# Two Helices Against the Tryptophan Loop of a MobA-like Protein

Let's begin with a tryptophan. It sat in a loop of our target, a MobA-like NTP transferase domain-containing protein from Gammaproteobacteria, with a phenylalanine beside it and a lysine close by. Facing it was an 89-residue minibinder with two helices.

Here was the target: MIDLAGIVILAGGESSRMGSPKALLKVPSISNMGLTIHHDKLVSLLEFHVQETFWAKSPVLIADNGKNFLNNECYLTNSFIKAIPDYIPNAGALSAITSAMQYLIQHEQNISLNSYVLVLSCDSLVHALSLSQIFIHQSKKQQAYYLKDDKQKAYPLLGAYRLDLLPLLEAYLESGERKVMKFLMSIDSKALPMPKEWHNLANFNNKNEFELALQYL

And here was the starting binder: MTPAERRKKRLKELNAEKDKLGDEVHDALYELGEHDADHPGDTTSPKYLALQAKLEAKLIALHINQADVQDVVEADKAAQEREARRNGR

In silico complex, binder last:
Amino acid sequence: MIDLAGIVILAGGESSRMGSPKALLKVPSISNMGLTIHHDKLVSLLEFHVQETFWAKSPVLIADNGKNFLNNECYLTNSFIKAIPDYIPNAGALSAITSAMQYLIQHEQNISLNSYVLVLSCDSLVHALSLSQIFIHQSKKQQAYYLKDDKQKAYPLLGAYRLDLLPLLEAYLESGERKVMKFLMSIDSKALPMPKEWHNLANFNNKNEFELALQYL
Amino acid sequence: MTPAERRKKRLKELNAEKDKLGDEVHDALYELGEHDADHPGDTTSPKYLALQAKLEAKLIALHINQADVQDVVEADKAAQEREARRNGR
Repeated sequence: MIDLAGIVILAGGESSRMGSPKALLKVPSISNMGLTIHHDKLVSLLEFHVQETFWAKSPVLIADNGKNFLNNECYLTNSFIKAIPDYIPNAGALSAITSAMQYLIQHEQNISLNSYVLVLSCDSLVHALSLSQIFIHQSKKQQAYYLKDDKQKAYPLLGAYRLDLLPLLEAYLESGERKVMKFLMSIDSKALPMPKEWHNLANFNNKNEFELALQYL
Repeated sequence: MTPAERRKKRLKELNAEKDKLGDEVHDALYELGEHDADHPGDTTSPKYLALQAKLEAKLIALHINQADVQDVVEADKAAQEREARRNGR
């Protein structure tokens, strides 16, 4: 089974079709499985993802490209929630993952490089707990895991990346490369099937599709 | 104890409870992982459903705990705002 050293939430993306960043989309506050606790309050999509990490006992790292989308006042009681900069500014998702690994290695005593950072994008409604249920019982022999749907679309930003990838990530980015799937194809990575019921959670590009996706929570 | 001291103590208690609930969620995830390894693809047996219900119960407790934390944090902010208005403008 894999060990999680941390969780990185990728919140620096834009949605040109939505006119604003997806991190700021509004989501109903809480739904638990089979019991619905309704609140009159809406939270941001980024806040939703942070709330779905409250079970974690490791750092939760927000890669927001310096935009400060997470309001600090809501989460001040949890010292494990930190915003981090990219490794190379504006260099894509691998730059954020690299920065997360650097943070974990620098700030965690006795960290195993055979442990993983859980990676999720704020561009979906698939959250950290659901991802951990898929990845937690996988072997430590793969350098990375990611999801692939039944139409063979890859979701590399719904995955788990082993910390010993850090030197490879640094070299890859410093060479000028940016493409996530090209990197994953160059290492010992494994695609796992994404549950079919997650397709609408993982695939929305406008407000109407987002509102339909919320029905699948 | 002052109201502010009560809120600080309450947050300490809630954070300790959060830590315990985090351990229980991890234990429940581990049990589900072991079940899945032993019985691949089982999502309908009574044992699987009981393990899922256990995980769900722990998640509910954790969300309630965090809602209580938010209530204390908001009460503390409201008290600070009232004190600021009373002491000057």

Every structure and every effect on binding was computed, and none was measured. At the start, the binder's helix 1 ran past target F54, W55 and K57 toward the target helix carrying L129 and Q133. Helix 2 shared that surface and reached target M33 and K41. Each trial edited the best binder so far, which I'll call the baseline.

## The aromatic loop and its surroundings

Trial 1 was K18F+L55S. On helix 1, K18 lay against target F54 and hydrogen-bonded to its backbone, while L55 on helix 2 grazed target Q133. Binding was evaluated for the pair, which was predicted to hurt it. The variant could not be placed reliably. Losing the lysine's hydrogen bond may have mattered, as may serine's weaker taste for helices.

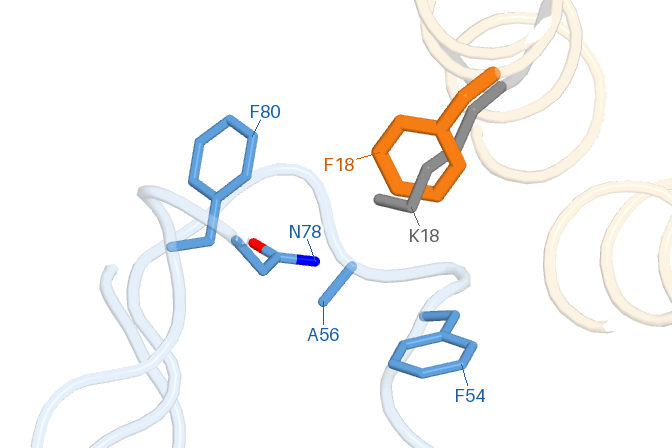
K18F near target F54 and A56, with the old side chain gray, the new one orange and target residues blue. Throughout, dashed lines are the polar contacts of just the one model drawn; the text follows the consensus of the predictions, so the two can differ.

Trial 2, L11S+V25L, stayed on helix 1, where L11 had no lasting contact and V25 rested on target W55. What happened to predicted binding was that it went down, and no trustworthy arrangement emerged. Perhaps the longer leucine crowded the tryptophan, though the serine could also have loosened the helix.

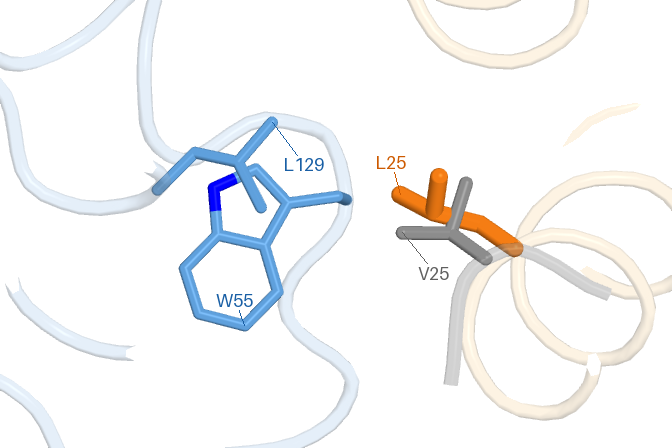
V25L beside target W55 and L129.

Trial 3 made a single edit on helix 2, Q70F, where the glutamine brushed target C74. In this variant, predicted recognition of the target was about equal to the baseline's. The ring found no steady partner, although binder H63 now met target L35. An aromatic group presumably offered little without a surface to cover, and the edit was left behind.

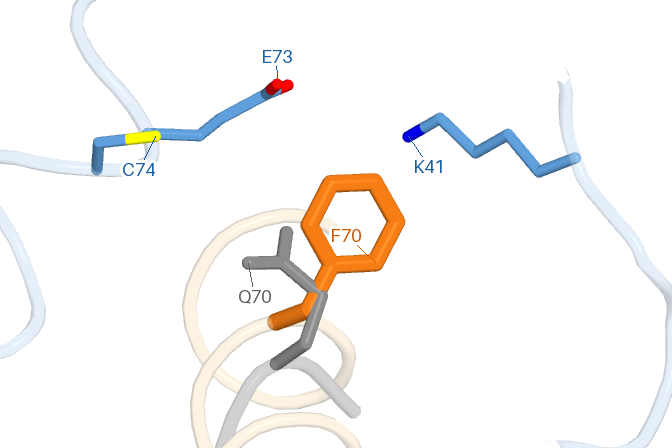
Q70F with target K41, E73 and C74.

Trial 4, N15Q+P46E, changed one residue in each helix, neither in steady contact with the target. When binding was computed, the edits neither helped nor hurt, and they were not kept. Both new side chains stayed off the interface, which likely explained the tie, though binder Q70 settled against target C74.

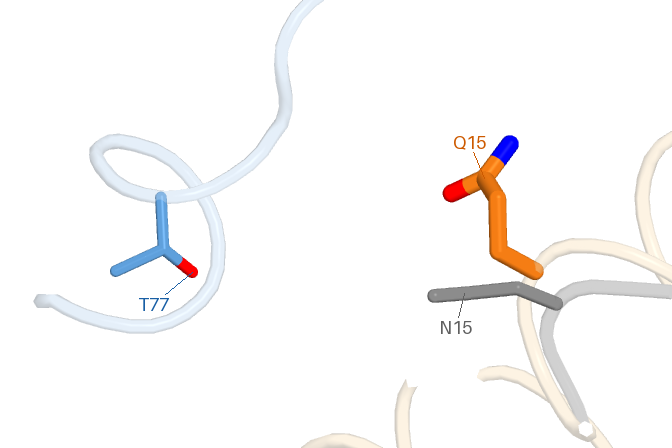
N15Q near target T77.

## The target's N-terminus and the flanking loops

Trial 5 took us along helix 1 with Y30Q+D36M. Y30 leaned on target M1, and D36 hydrogen-bonded to target H137. Modelled binding went down, with no dependable structure to inspect. Glutamine lacked a ring to lay against the target's methionine, and M36 lacked a carboxylate for the histidine, so either loss could have contributed.

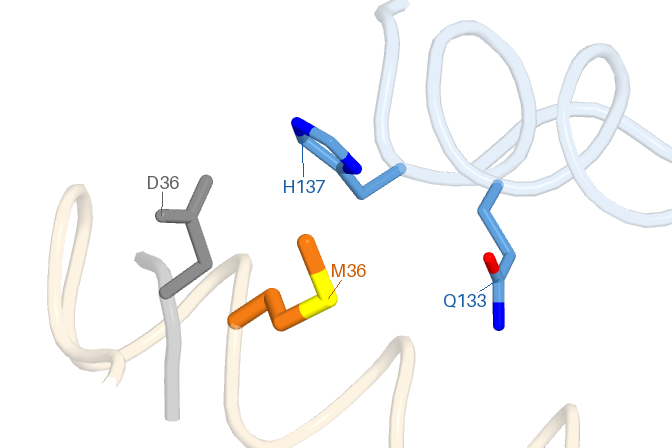
D36M with target Q133 and H137.

Trial 6 was Y30L+L62W, replacing the tyrosine against target M1 and a helix 2 leucine tucked against target F54 and W55. Predicted recognition was poorer than in the baseline, and the binder's placement was uncertain. A tryptophan may have been too bulky beside those rings, but the missing tyrosine was also a suspect.

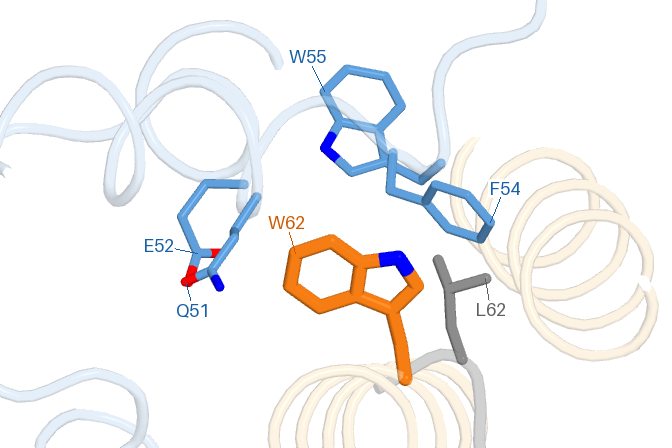
L62W among target Q51, E52, F54 and W55.

Trial 7, I60V+E74D, shortened two helix 2 side chains. I60 touched target N32 and L35, and E74 formed a salt bridge with target K41. On evaluation, the pair neither helped nor hurt predicted binding, so the baseline stood. V60 only skimmed target L35, and D74 lost the bridge, suggesting that neither original contact bore much load.

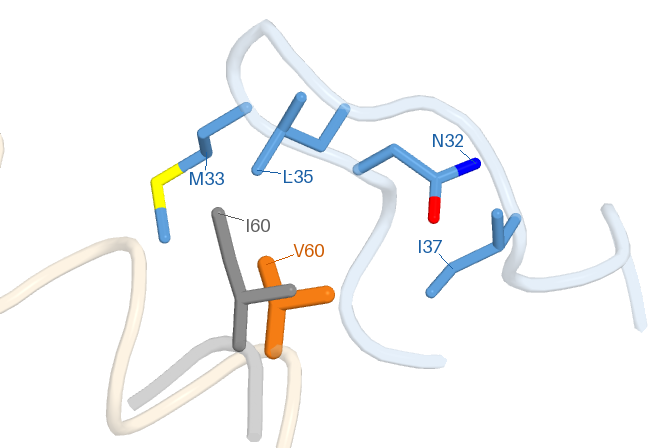
I60V with target N32, M33 and L35.

Trial 8, V25M+I60S, revisited the valine on target W55 and the isoleucine on target N32 and L35. Predicted binding fell, and the complex could not be modelled with confidence. Both longer replacements for V25 had now appeared in losing pairs, hinting at limited room, although neither was tested alone and serine also removed nonpolar surface here.

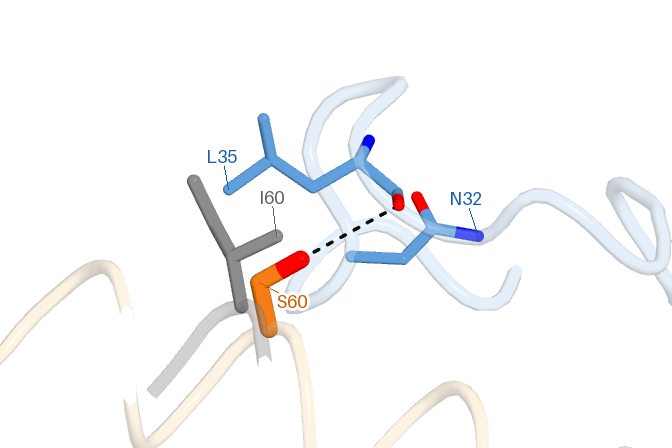
I60S near target N32 and L35.

Trial 9 was Y30W+K77H. Y30 covered target M1, while K77 on helix 2 just reached target E73. In this variant, computed recognition was poorer than in the baseline. With no reliable placement, contacts could not explain why, though the larger ring may have fitted badly near the target's N-terminus.

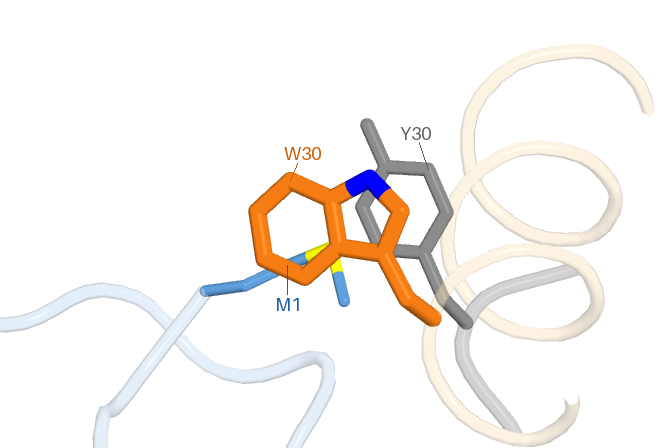
Y30W beside target M1.

## Between the target's L129 and K57

Trial 10 was L59V alone, at a helix 2 leucine that lay against target L129. Binding was evaluated for this edit, which was predicted to help greatly, and the variant became the baseline.

V59 still touched target L129, but the binder shifted. Its L29 and Y30 gained target I136, and its E34 reached target M1. In exchange, binder D19 lost a backbone hydrogen bond with target K57, and binder L62 left target W55. My inference was that leucine's particular shape had held the helices in a less favorable position, so the benefit appeared mostly away from the edit.

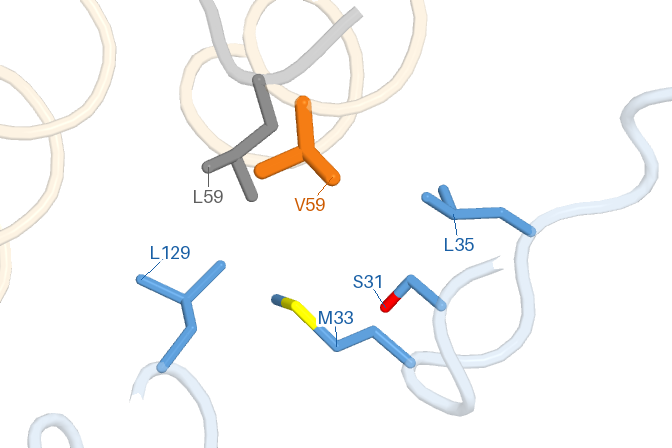
L59V with target M33, L35 and L129.

Trial 11 added D27L+L32I to that baseline. On helix 1, D27 lightly touched target K57, as L32 did target Q133. Predicted binding stayed put, and neither edit was kept. L27 had no steady partner, and I32 still grazed target Q133. The binder shifted again, giving up the contacts it had just gained and recovering those it had lost. Since that exchange made so little difference, those contacts alone could not explain the benefit of L59V.

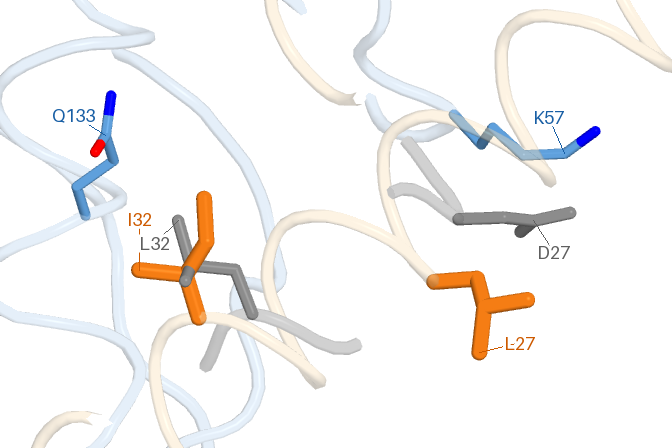
D27L+L32I with target K57 and Q133.

Trial 12 was H26L+L62W. H26 on helix 1 lay across target W55 and K57, while L62 now only brushed target F54. Predicted recognition was far poorer than in the baseline. L26 kept target W55 but lost K57, and W62 pressed on target Q51 and F54. The binder moved, picking up target M33 and E73, but its H63 left target I30 and its D71 lost a salt bridge to target K41. The bulky ring may have levered helix 2 aside, or leucine may have been a poor substitute for a polar ring beside lysine.

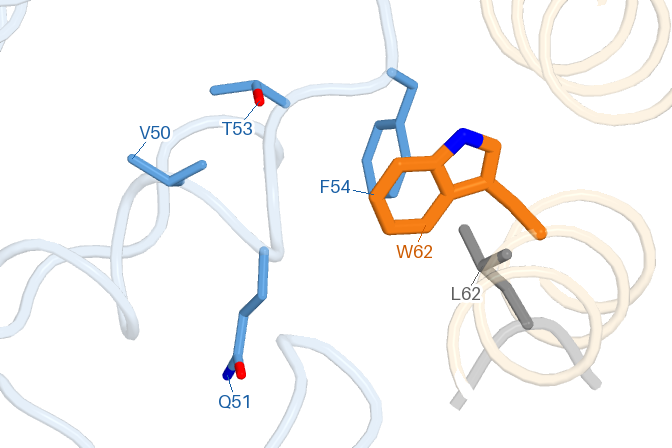
L62W with target Q51, T53 and F54.

Trial 13 combined D23S+Q70F. D23 on helix 1 rested against target K57, and Q70 by now lay against target K41. What happened to modelled binding was that it went up, and both edits entered the baseline. S23 hydrogen-bonded to target K57, while F70 kept the contact with target K41. A small hydroxyl could suit one lysine's amino group, and a ring the other's hydrocarbon stem. Q70F had been neutral on the starting binder, but its surroundings had changed, so the credit could not be divided.

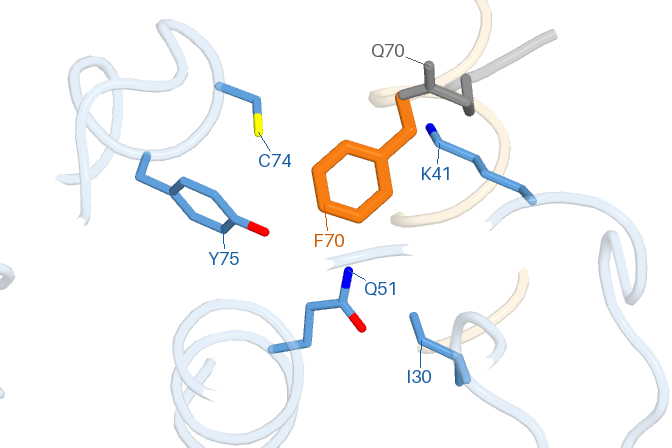
Q70F among target I30, K41, Q51 and Y75.

Trial 14 was D36Q+V59H, where D36 sat against target H137 and V59 against target L129. Binding was computed for the pair, which helped, and both edits were carried forward. Each new residue kept its predecessor's partner, and H59 added a hydrogen bond to target E52. Binder V25 gained target L129 and binder A37 gained target M1, while binder L62 left target F54. Histidine plausibly offered a flat face to the leucine and a polar edge to the glutamate, so small size was probably not the whole story at this position. Q36 may also have contributed.

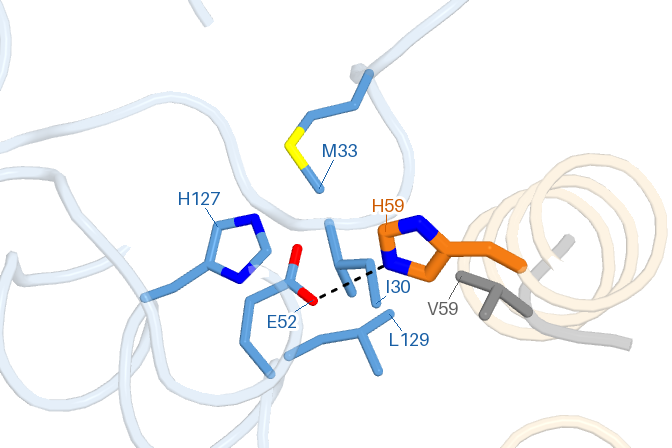
V59H with target E52, H127 and L129.

## Around the target's Q133 and F54

Trial 15, L55S+H63Y, altered helix 2, where L55 rested on target Q133 and H63 nestled against target I30 and M33. Predicted recognition was far poorer than in the baseline, and no credible placement remained. Tyrosine may have been too long for the space beside that loop, while serine could have given up the leucine's packing.

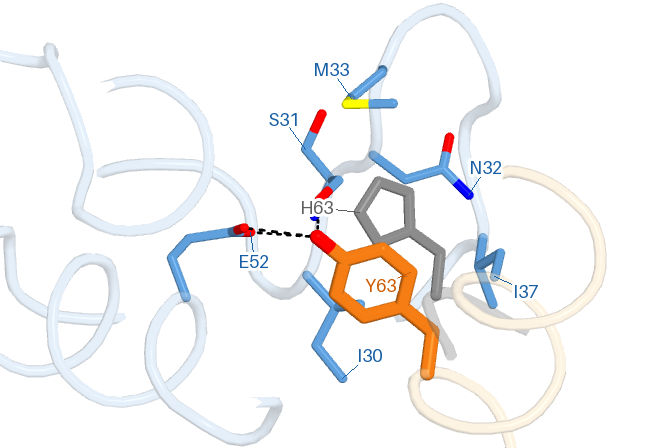
H63Y among target I30, S31, M33 and E52.

Trial 16 was H26L+L55Y, replacing the histidine across target W55 and K57 and the leucine on target Q133. When binding was modelled, this pair hurt it badly, leaving the binder's position unresolved. H26L had now figured in two large losses, which pointed toward the histidine's importance, although a bulky second edit accompanied it each time.

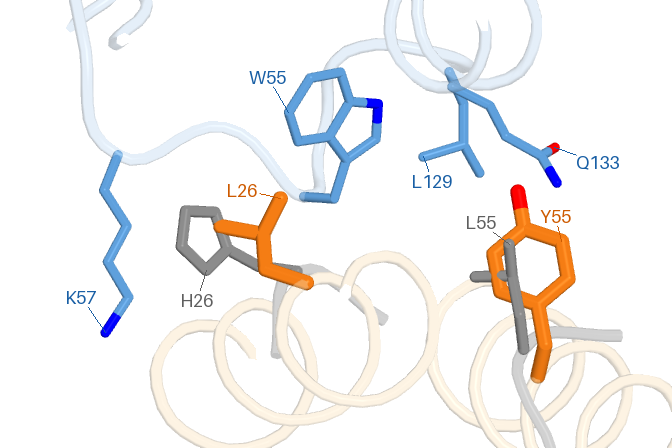
H26L+L55Y with target W55, K57, L129 and Q133.

Trial 17, G22Y+Y30W, enlarged two helix 1 residues. G22 scarcely reached target F54 and W55, and Y30 lay on target M1 and I136. Predicted binding dropped steeply. Both new rings made contact with those same partners, but binder K18 left target F54, binder A37 left target M1, and binder D27 lost the salt bridge it had by then formed with target K57. The added bulk may have propped its neighbors away from the surface.

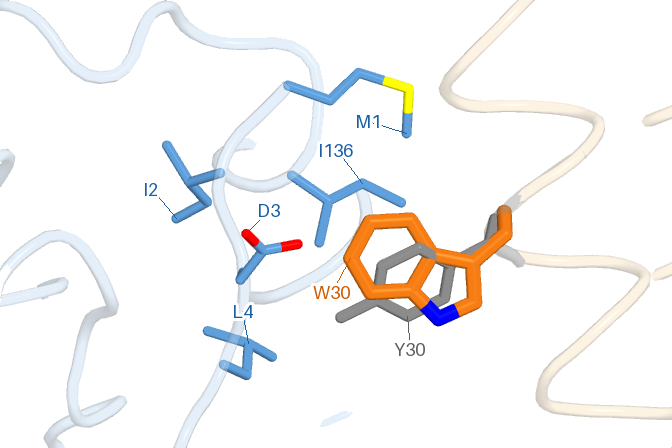
Y30W with target M1, I2, L4 and I136.

Trial 18 was K18L+Q52A. K18 lay along target F54, and Q52 on helix 2 skimmed target Q133. Predicted recognition was about equal to the baseline's, and the edits were not kept. L18 still covered target F54, while A52 made no lasting contact. Binder Q66 gained a hydrogen bond to the backbone of target Q51, and binder D27 lost its salt bridge. In this setting, the lysine's hydrocarbon stem may have mattered more than its charge.

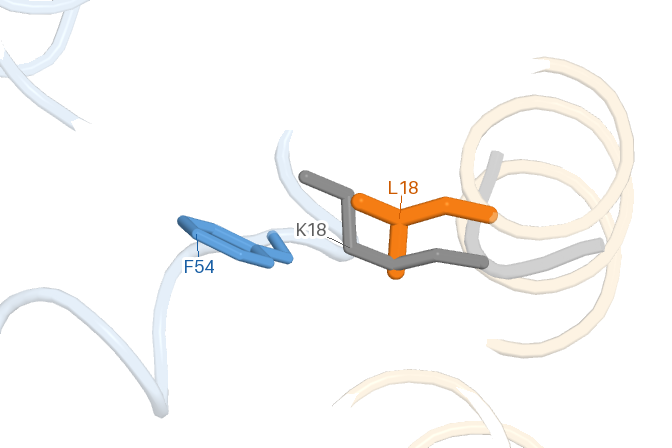
K18L beside target F54.

## The whole interface

The best design came from trial 14. It differed from the start by D23S+D36Q+L59H+Q70F and was predicted to bind far better.

Here was its sequence: MTPAERRKKRLKELNAEKDKLGSEVHDALYELGEHQADHPGDTTSPKYLALQAKLEAKHIALHINQADVFDVVEADKAAQEREARRNGR

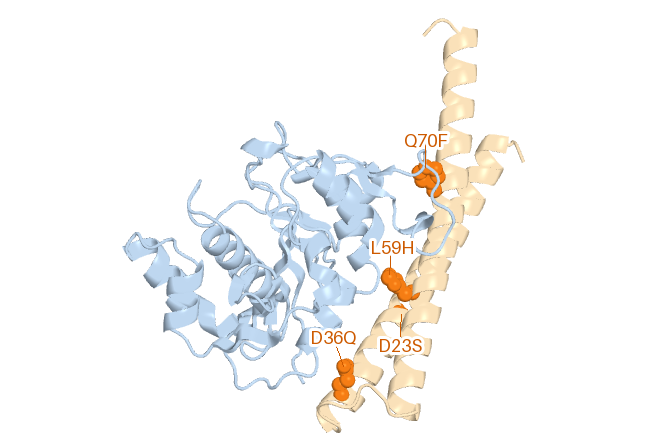
The final complex, with the target pale blue, the binder pale orange and the side chains that differ from the start as orange spheres.

So what did this target want? On helix 1, the predictions favored a compact nonpolar center, with V25 and L29 against target W55 and L129. Around it they favored histidine at 26 across target W55 and K57, and tyrosine at 30 on target M1 and I136. Polar side chains suited the edges, with S23 and D27 near target K57 and Q36 at target H137. Position 18 accepted lysine or leucine against target F54.

On helix 2, the clearest single preference was for valine over leucine at 59, and the best design had a histidine there that reached both target L129 and E52. It also had L55 against target Q133, H63 against target I30 and M33, and the aromatic F70 and acidic D71 sharing target K41.

The predictions argued against extra bulk at binder positions 22, 25, 62 and 63, and against the replacements tried for H26, Y30 and L55, though all those warnings came from paired edits. Above all, they favored side chains of modest size around the target's tryptophan loop, where large rings could add contacts while the design as a whole fared worse.